The target is an RNA 2',3'-cyclic phosphodiesterase from a Candidatus Woesearchaeota archaeon: MRLFIAIDFDELKDYFIEVQKLLPFNARLSLTKTFHLTLKFLGEVQPNDVEKIIDILKNIKLSHFTVFLDSIGIFPTENYIRVVWIGLKPEDKIVELQKQIDESLKQFFKKERDFKAHITIARVKYPEDKKSFVEQIKRIKVESKKIVVKNFRMVKSTLSIEGHVYEDLAVFNS

The starting design is a 64-residue minibinder with three helices: MDYEKYGDKFDKFYDELDELIIKYKDDEELQKYLQVIEAKQEMGNFNEEFFEAAEKASEIIKNR

Predicted structure:
Amino acid sequence: MRLFIAIDFDELKDYFIEVQKLLPFNARLSLTKTFHLTLKFLGEVQPNDVEKIIDILKNIKLSHFTVFLDSIGIFPTENYIRVVWIGLKPEDKIVELQKQIDESLKQFFKKERDFKAHITIARVKYPEDKKSFVEQIKRIKVESKKIVVKNFRMVKSTLSIEGHVYEDLAVFNS
Amino acid sequence: MDYEKYGDKFDKFYDELDELIIKYKDDEELQKYLQVIEAKQEMGNFNEEFFEAAEKASEIIKNR
């Protein structure tokens, strides 16, 4: 099973779609259809290990916390444009949760390097004019929409010709 | 990290990653590297591990 650990942000899906409509038309974009913050990518997990991982993650205590949408960003750089994303503020509780997940699963998986809380809204294929693309991205004003983080999820990803299909295998709320 | 040197070399490969994952779903060796590439893209970590995996995957595909 291809698994990842994430916070779901689909309650703001209509707003993310509005932001996607503002993205530059002078680039080929692959728009995301569901919106989440990936805390840890697990990759291929054997069925026998799935329940062990669920039992470990149930021990993480998650107090509810509030975040707001922050500015729009680009990965990895303005000179090499692959991903357009929306940030979150404050990041401290998300980073604390990510670190707890990394520590709890260290027997099974390497810890994430250089973790950055983000919600991907598009992947970029062949921007015609990098400087113009970046300038237009920087003009997009993201409203500070409020979200209360109440849980995180273990999600199964299945790839098909029609794209990614996601299925929640477990929801963790303490 | 020299993204223009390495990124431009593999841009078409990265743009078709999903198709490659589907096409080679039964190739366990190749899937190992494709999973690293996918993970790094999802986490926004276009680092040396990302490019090393892309280079290995490209070599395996050329030899298929």
């Amino acid at each position: 099973m291809r698994l990842f650990i994430a916070i779901d942000f689909d309650e703001l899906k209509d707003y993310f779609i509005e932001v996607q409509k503002l993205l530059p038309f002078n680039a080929r974009l692959s728009l995301t259809k569901t919106f989440h913050l990936t805390l840890k990518f697990l990759g291929e997990v054997q069925p026998n290990d799935v329940e062990k991982i669920i039992d470990i993650l149930k021990n993480i205590k998650l107090s509810h916390f509030t975040v707001f949408l922050d500015s729009i960003g680009i990965f990895p750089t303005e000179n090499y444009i692959r991903v357009v994303w929306i940030g979150l503020k404050p990041e401290d509780k998300i980073v604390e949760l990510q670190k707890q997940i990394d520590e709890s699963l260290k027997q099974f998986f390497k810890k994430e390097r250089d973790f950055k809380a983000h919600i991907t809204i598009a992947r970029v294929k062949y921007p015609e004019d990098k400087k113009s693309f970046v300038e237009q991205i920087k003009r997009i004003k993201v409203e500070s929409k409020k979200i209360v983080v109440k849980n995180f999820r273990m999600v199964k990803s299945t790839l098909s010709i029609e794209g990614h299909v996601y299925e929640d295998l477990a929801v963790f709320n303490s | 990290m020299d993204y223009e040197k390495y990124g431009d070399k593999f841009d078409k490969f990265y743009d078709e990653l999903d198709e490659l994952i589907i096409k080679y779903k039964d190739d366990e060796e190749l899937q190992k590297y494709l999973q690293v590439i996918e993970a790094k893209q999802e986490m926004g970590n276009f680092n040396e591990e990302f490019f090393e995996a892309a280079e290995k995957a490209s070599e395996i595909i050329k030899n298929r």

The site is a surface of strands bordered by loops. The binder's first helix reaches from target Pro76 and Tyr80 to target Leu159, and its second crosses target Arg2, Thr38 and Phe41. The following loop meets target Arg82 and Val83, and the third helix offers acidic side chains to target Arg113.

Every structure and binding outcome here comes from prediction rather than measurement. Each round adds mutations to the baseline, the best design so far, and is judged against it.

Round 1 puts asparagine in place of Met43 and arginine in place of Asn47. The variant's predicted affinity decreases. On the second helix, methionine rests against target Thr38, Glu112 and Phe115, whereas the shorter, polar asparagine only grazes that area. The new loop arginine forms a salt bridge with target Asp114 but sits near the like charge of target Arg113. Lost packing and repulsion could both contribute, and the starting design remains the baseline.

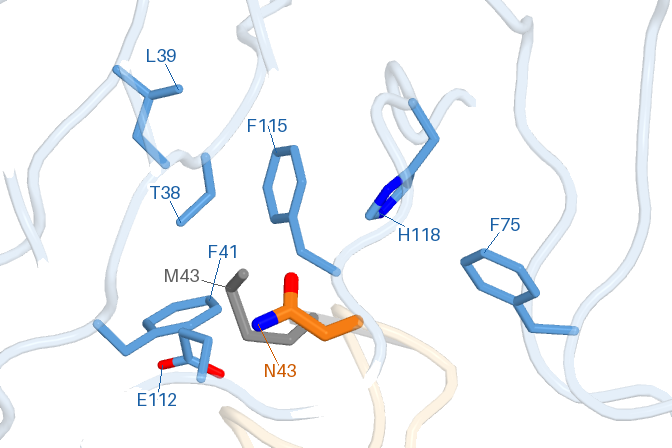
Asparagine in place of Met43 near target Thr38, Glu112 and Phe115, with the old side chain gray, the new one orange and target residues blue. The close-ups each come from a single predicted structure, whose polar contacts are dashed; the description keeps to bonds found in a majority of the models.

Round 2 tries glycine in place of Ala39 and isoleucine in place of Gln41, both on the second helix. Modelled recognition of the target is better. The local contacts do not explain why: glycine largely gives up alanine's contact with target Phe41, and isoleucine, like glutamine, only brushes target Val83 and Arg123. Elsewhere, binder Glu42 loses its salt bridge to target Arg123, the backbone of binder Gly7 gains a hydrogen bond to target Tyr80, and binder Asp15 meets target Tyr126. The binder may be settling a little differently. Both mutations enter the baseline.

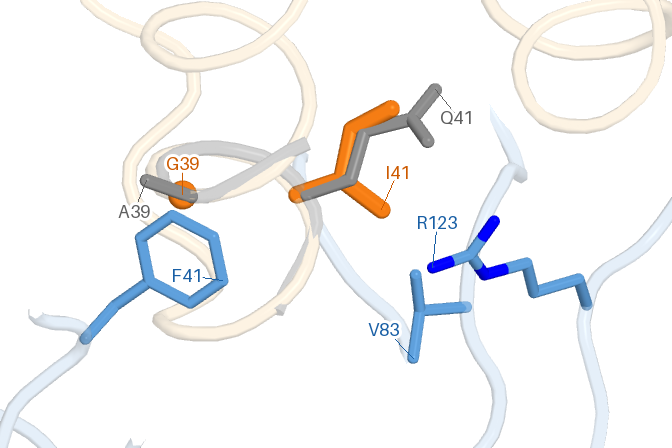
Glycine in place of Ala39 and isoleucine in place of Gln41, with target Phe41, Val83 and Arg123.

Round 3 brings tryptophan in place of both Tyr3 and Gly44: predicted binding deteriorates sharply. On the first helix, Trp3 lacks tyrosine's contact with target Thr77. In the loop, Trp44 presses against target Phe75, Pro76, Arg82, Val83 and His118, but binder Phe46 loses target Pro76 and binder Glu42 loses its backbone hydrogen bond to target His118. A bulky ring may gain contacts at its neighbours' expense. Neither mutation is kept.

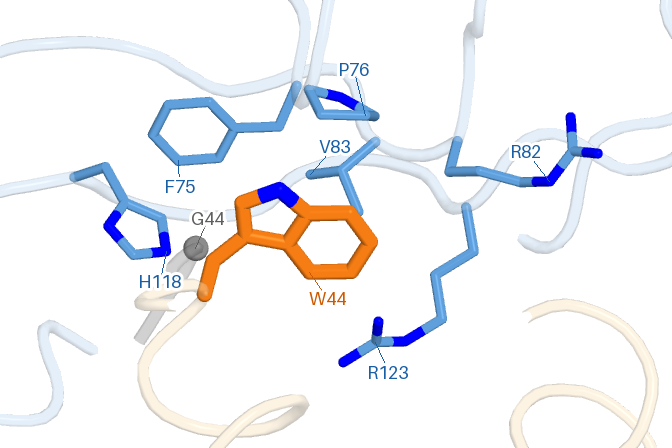
Tryptophan in place of Gly44, among target Phe75, Pro76, Val83 and His118.

Round 4 has alanine in place of Asp8 and Glu42, methionine in place of Gln31 and valine in place of Ile37. With these applied, binding is expected to be maintained. Binder positions 8, 31 and 37 have little or no contact with the target. Ala42 gives up glutamate's hydrogen bonds to target His36 and Thr38 but keeps the backbone bond to target His118. The glutamate side chain thus seems dispensable, although new packing by binder Met43 could be compensating. The baseline stands.

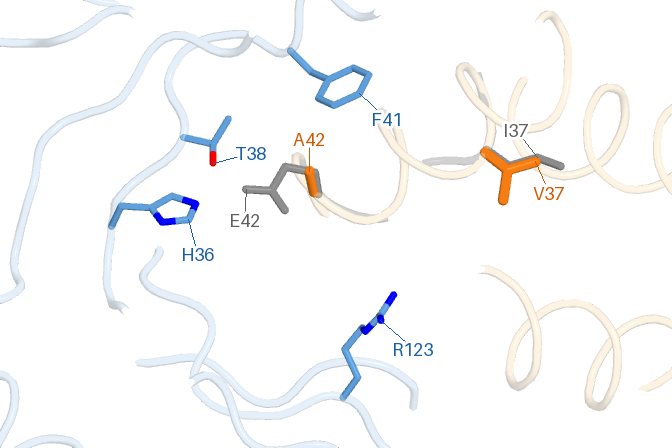
Alanine in place of Glu42 and valine in place of Ile37, with target His36, Thr38 and Phe41.

In round 5, glutamine in place of Tyr3 and tyrosine in place of Asn45 give weaker computed binding. Gln3 still reaches target Tyr80 but leaves target Pro76 and Thr77, which the aromatic ring covered. In the loop, Tyr45 trades a hydrogen bond to the backbone of target Arg113 for contacts with target Glu112, Asp114 and Phe115. These gains apparently fall short of the losses, and the pair is dropped.

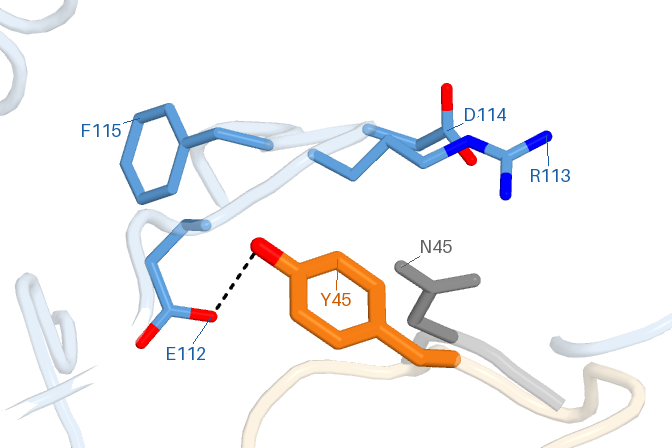
Tyrosine in place of Asn45, beside target Glu112, Arg113, Asp114 and Phe115.

Round 6 combines leucine in place of Ile22, alanine in place of Glu42, and aspartate in place of Lys40 and Asn47. Predicted affinity is maintained. Leucine covers target Leu159 and Ser160 as isoleucine does, and Ala42 again keeps its backbone bond. Both aspartates pair with target Arg113, while binder Glu48 loses that partner, so the extra acids may simply compete for the same arginine. The baseline is unchanged.

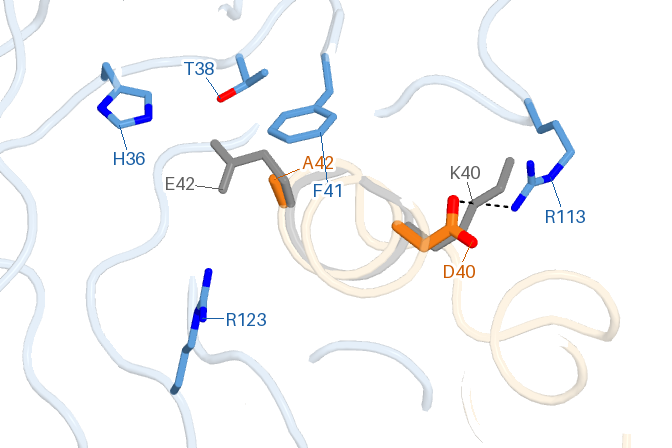
Alanine in place of Glu42 and aspartate in place of Lys40, with target His36, Thr38 and Arg113.

Round 7 places isoleucine in place of Asp8 and serine in place of Asp15, along the first helix. Recognition is predicted to stay intact. Either side chain at position 8 only skims target Tyr80. Ser15 stays against target Lys125 but loses the packing and hydrogen bond to target Tyr126, which suggests that this contact matters little. The mutations are not carried forward.

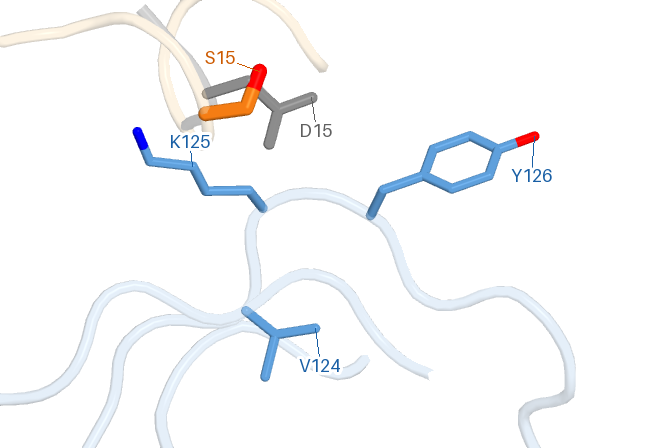
Serine in place of Asp15, beside target Val124, Lys125 and Tyr126.

Round 8 uses leucine in place of Tyr3, glutamate in place of Tyr14 and Asp18, and tyrosine in place of Glu48: modelled binding falls below the baseline. Leu3 retains only target Pro76, and Tyr48 loses the salt bridge to target Arg113. Glu14 exchanges packing against target Arg82 for a salt bridge, while Glu18 preserves aspartate's contacts. Losing the ring at position 3 is one plausible cause, and the set is discarded.

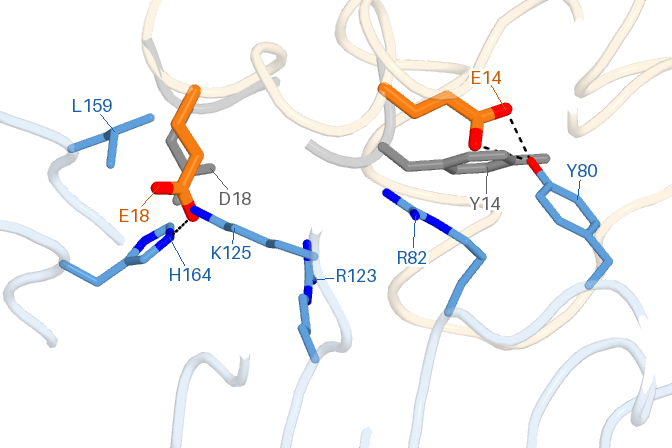
Glutamate in place of Tyr14 and Asp18, with target Tyr80, Arg82, Leu159 and His164.

Round 9 introduces glutamate in place of Ile22, tyrosine in place of Ile41, leucine in place of Phe46 and glutamine in place of Asn47. Binding is expected to be greatly reduced. Charged Glu22 abandons target Leu159 and Ser160, and binder Ile21 also leaves that nonpolar leucine. Leu46 keeps phenylalanine's partners, and Tyr41 and Gln47 add hydrogen bonds, but the whole binder shifts. Release of the first helix's hydrophobic contact may be responsible. The baseline is retained.

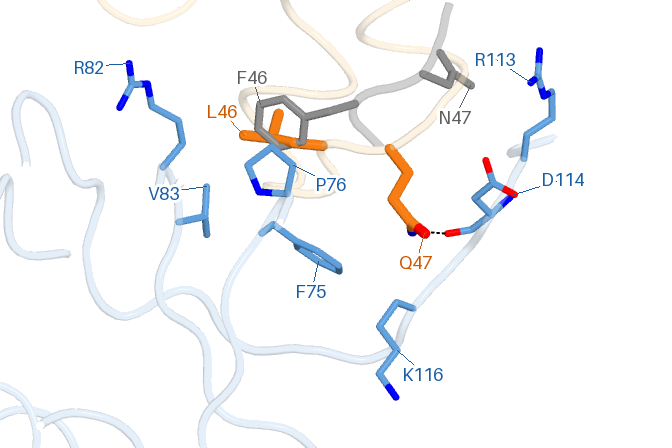
Leucine in place of Phe46 and glutamine in place of Asn47, with target Pro76, Arg82, Val83 and Asp114.

Round 10 tests glycine in place of Asp11, aspartate in place of Glu38, leucine in place of Glu42 and serine in place of Met43. Much weaker binding is computed. Gly11 loses polar bonds to target Tyr80 and Arg82. Asp38 still pairs with target Arg2 but no longer lies against target Phe41. Leu42 packs without glutamate's hydrogen bonds, including the backbone bond to target His118, and little Ser43 lacks methionine's packing. Neighbouring losses on the second helix probably add up, and nothing is kept.

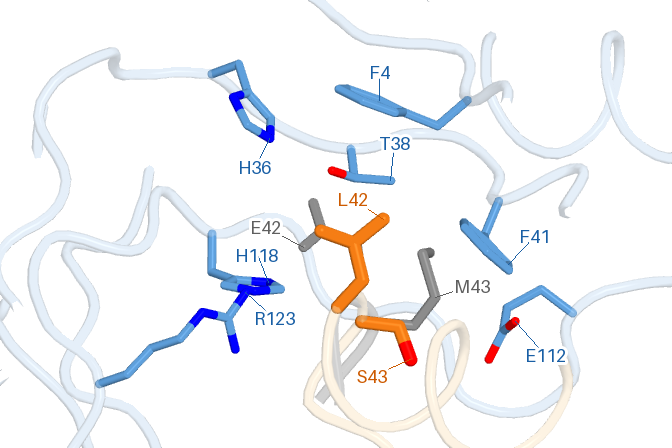
Leucine in place of Glu42 and serine in place of Met43, with target Thr38, Phe41 and His118.

Round 11 puts serine in place of Asp11, leucine in place of Ile21, isoleucine in place of Val36 and tyrosine in place of Phe50. Predicted affinity increases, though the contacts offer no clear reason. Ser11 gives up bonds to target Tyr80 and Arg82, Leu21 stays on target Leu159, and positions 36 and 50 make no lasting target contact. Leucine generally suits a helix better than isoleucine, so the benefit might lie in the binder's own fold. All four mutations join the baseline.

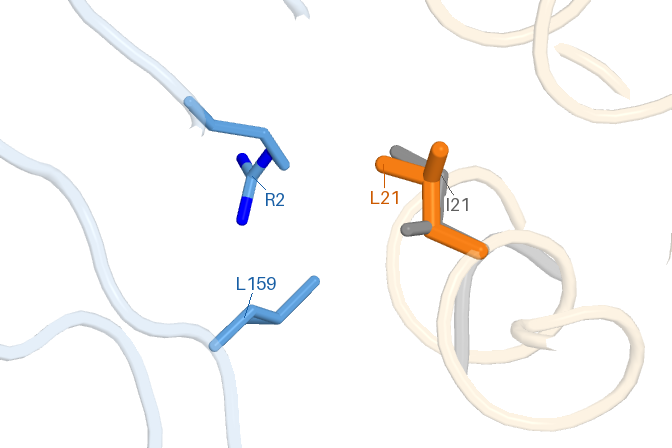
Leucine in place of Ile21, with target Arg2 and Leu159.

Round 12 tries alanine in place of Gly7, asparagine in place of Gln35, lysine in place of Gly39 and methionine in place of Ile41. Modelled recognition is poorer. Ala7, Lys39 and Met41 all gain contacts, including a salt bridge from the lysine to target Glu112. However, the shorter Asn35 misses the backbone of target Glu44, and binder Tyr14 loses hydrogen bonds to the backbone of target Arg82 and Val124. Those bonds may be worth more than the additions, and the baseline stands.

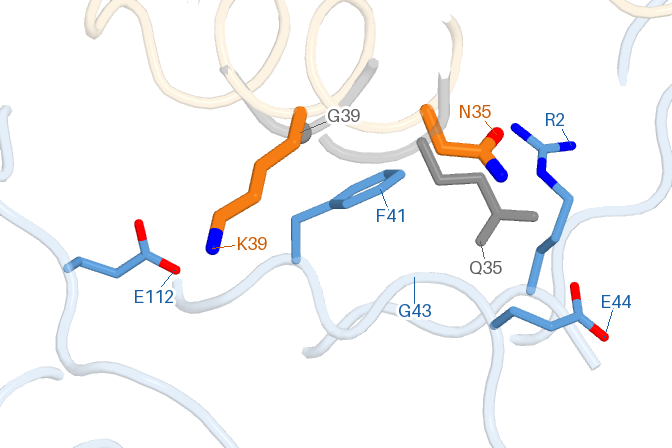
Asparagine in place of Gln35 and lysine in place of Gly39, with target Arg2, Phe41, Glu44 and Glu112.

Round 13 alters the third helix, with lysine in place of Glu48 and aspartate in place of Phe51: predicted binding deteriorates. Lysine cannot replace glutamate's salt bridge to target Arg113. Phe51 only brushes target Tyr80, but exchanging its ring for a charge could disturb the binder's own packing. The effects cannot be separated, and both mutations are dropped.

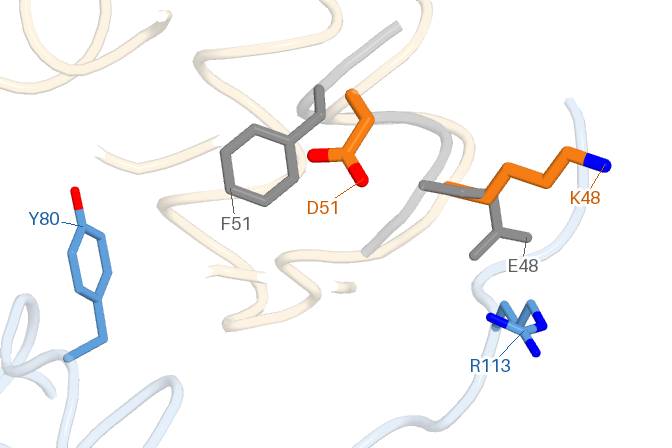
Lysine in place of Glu48 and aspartate in place of Phe51, with target Tyr80 and Arg113.

Round 14 has leucine in place of Gly39 and Glu42, tyrosine in place of Glu48 and aspartate in place of Phe51. Binding is expected to fall steeply. Leu39 meets target Arg2, Phe41, Ser157 and His164, while Leu42 leaves target Thr38 and His118 for target Thr120 and Arg123. Tyr48 and Asp51 find no steady partner. The binder moves, perhaps pushed by the bulk at position 39, and its Tyr14 loses its bonds to the target backbone. The set is rejected.

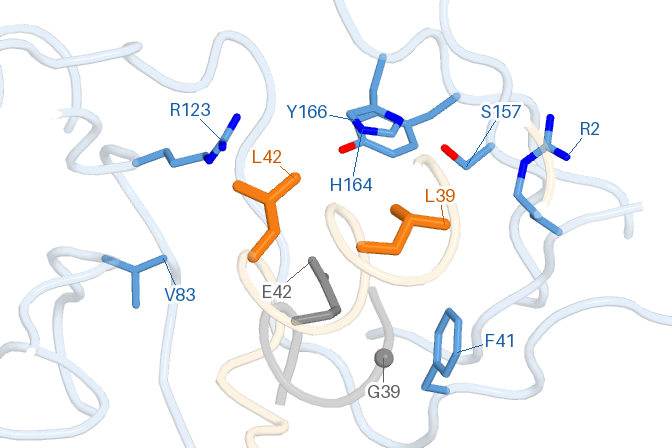
Leucine in place of Gly39 and Glu42, with target Arg2, Phe41, Arg123 and His164.

Round 15 combines phenylalanine in place of Tyr3, isoleucine in place of Asp18, valine in place of Leu21 and histidine in place of Met43. Computed binding is weaker. Phe3 and Val21 keep their predecessors' partners. Nonpolar Ile18 loses the hydrogen bond to target His164, and His43 leaves target Thr38 and Phe115 for target Lys40 and Phe41. A rigid ring may fit there less well than flexible methionine. The baseline remains.

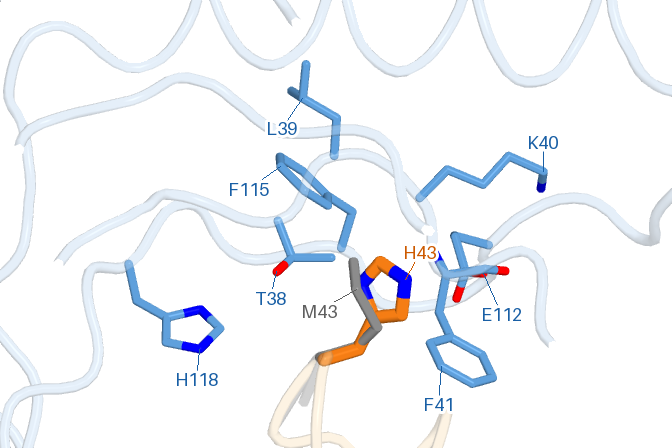
Histidine in place of Met43, among target Thr38, Lys40, Phe41, Glu112 and Phe115.

Round 16 uses asparagine in place of Asp15 and tyrosine in place of Phe46. Predicted affinity decreases. Asn15 adds a hydrogen bond to target Tyr126, while Tyr46 holds target Pro76 and Arg82 but loses target Val83. The added hydroxyl may be poorly suited to that nonpolar spot. Neither mutation is adopted.

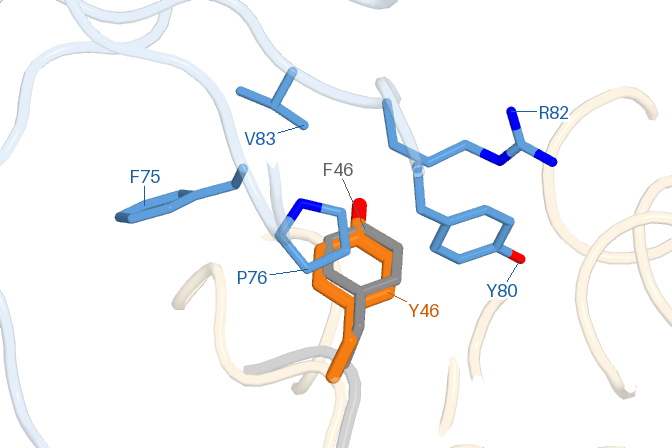
Tyrosine in place of Phe46, beside target Pro76, Arg82 and Val83.

Round 17 tests isoleucine in place of Glu42 and glutamine in place of Glu48. Modelled recognition is intact. Ile42 sheds glutamate's polar side-chain contacts but still lies against target Thr38 and Phe41, with its backbone bonded to target His118. Gln48 lets go of target Arg113, suggesting that this lost salt bridge alone does not explain round 13. The baseline keeps both glutamates.

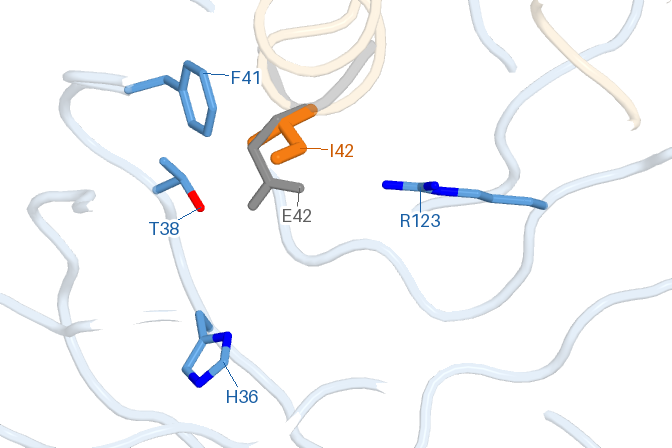
Isoleucine in place of Glu42, with target His36, Thr38, Phe41 and Arg123.

Round 18 brings lysine in place of Tyr3, glutamate in place of Asp15, valine in place of Ile22 and asparagine in place of Gln35: predicted binding declines. Val22 preserves its contacts, and Glu15 gains a salt bridge to target Arg28. But Lys3 loses target Pro76 and Thr77, and Asn35 bonds to target Arg2 instead of the backbone of target Glu44. Both losses echo earlier rounds and are plausible causes. The mutations are set aside.

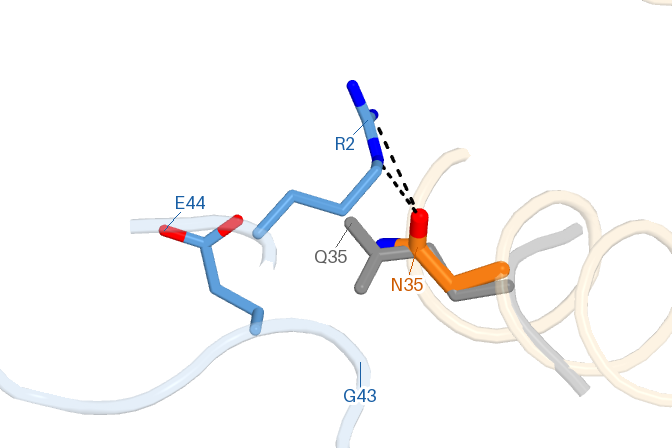
Asparagine in place of Gln35, with target Arg2, Gly43 and Glu44.

The best design by prediction carries Gly39 and Ile41 from round 2, with Ser11, Leu21, Ile36 and Tyr50 from round 11: MDYEKYGDKFSKFYDELDELLIKYKDDEELQKYLQIIEGKIEMGNFNEEYFEAAEKASEIIKNR

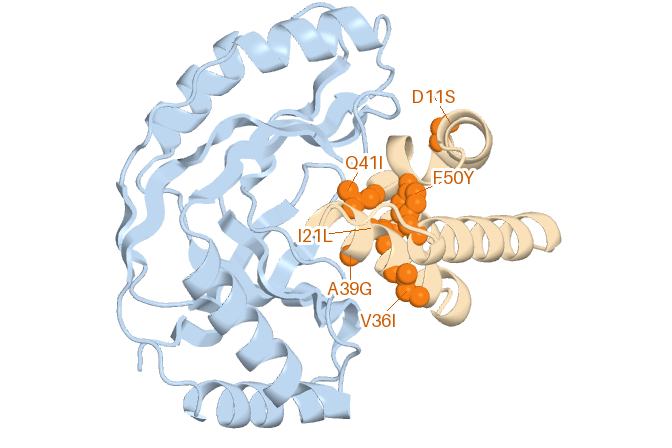
The final complex, with the target pale blue, the binder pale orange and side chains that differ from the start as orange spheres.

Because mutations always come in groups here, preferences at single positions are inferences. On the first helix, the predictions favor Tyr3 spanning target Pro76, Thr77 and Tyr80, Tyr14 bonding to the target backbone, an acid at 18 facing target His164, and aliphatic side chains at 21 and 22 against target Leu159. On the second, they favor the reach of Gln35 and Glu38 near target Arg2, glycine at 39 together with isoleucine at 41, and flexible Met43 against target Thr38 and Phe115. In the loop, they favor Asn45 at the backbone of target Arg113 and Phe46 against target Val83.

The predictions are more tolerant at binder positions 8, 15 and 42, the last accepting alanine or isoleucine in variants that keep its backbone bond to target His118. Extra salt bridges bring no evident gain. The designs they disfavor include those with bulk at binder position 39 or 44, leucine at 42, a polar replacement for Met43, or an acid at 22 or 51.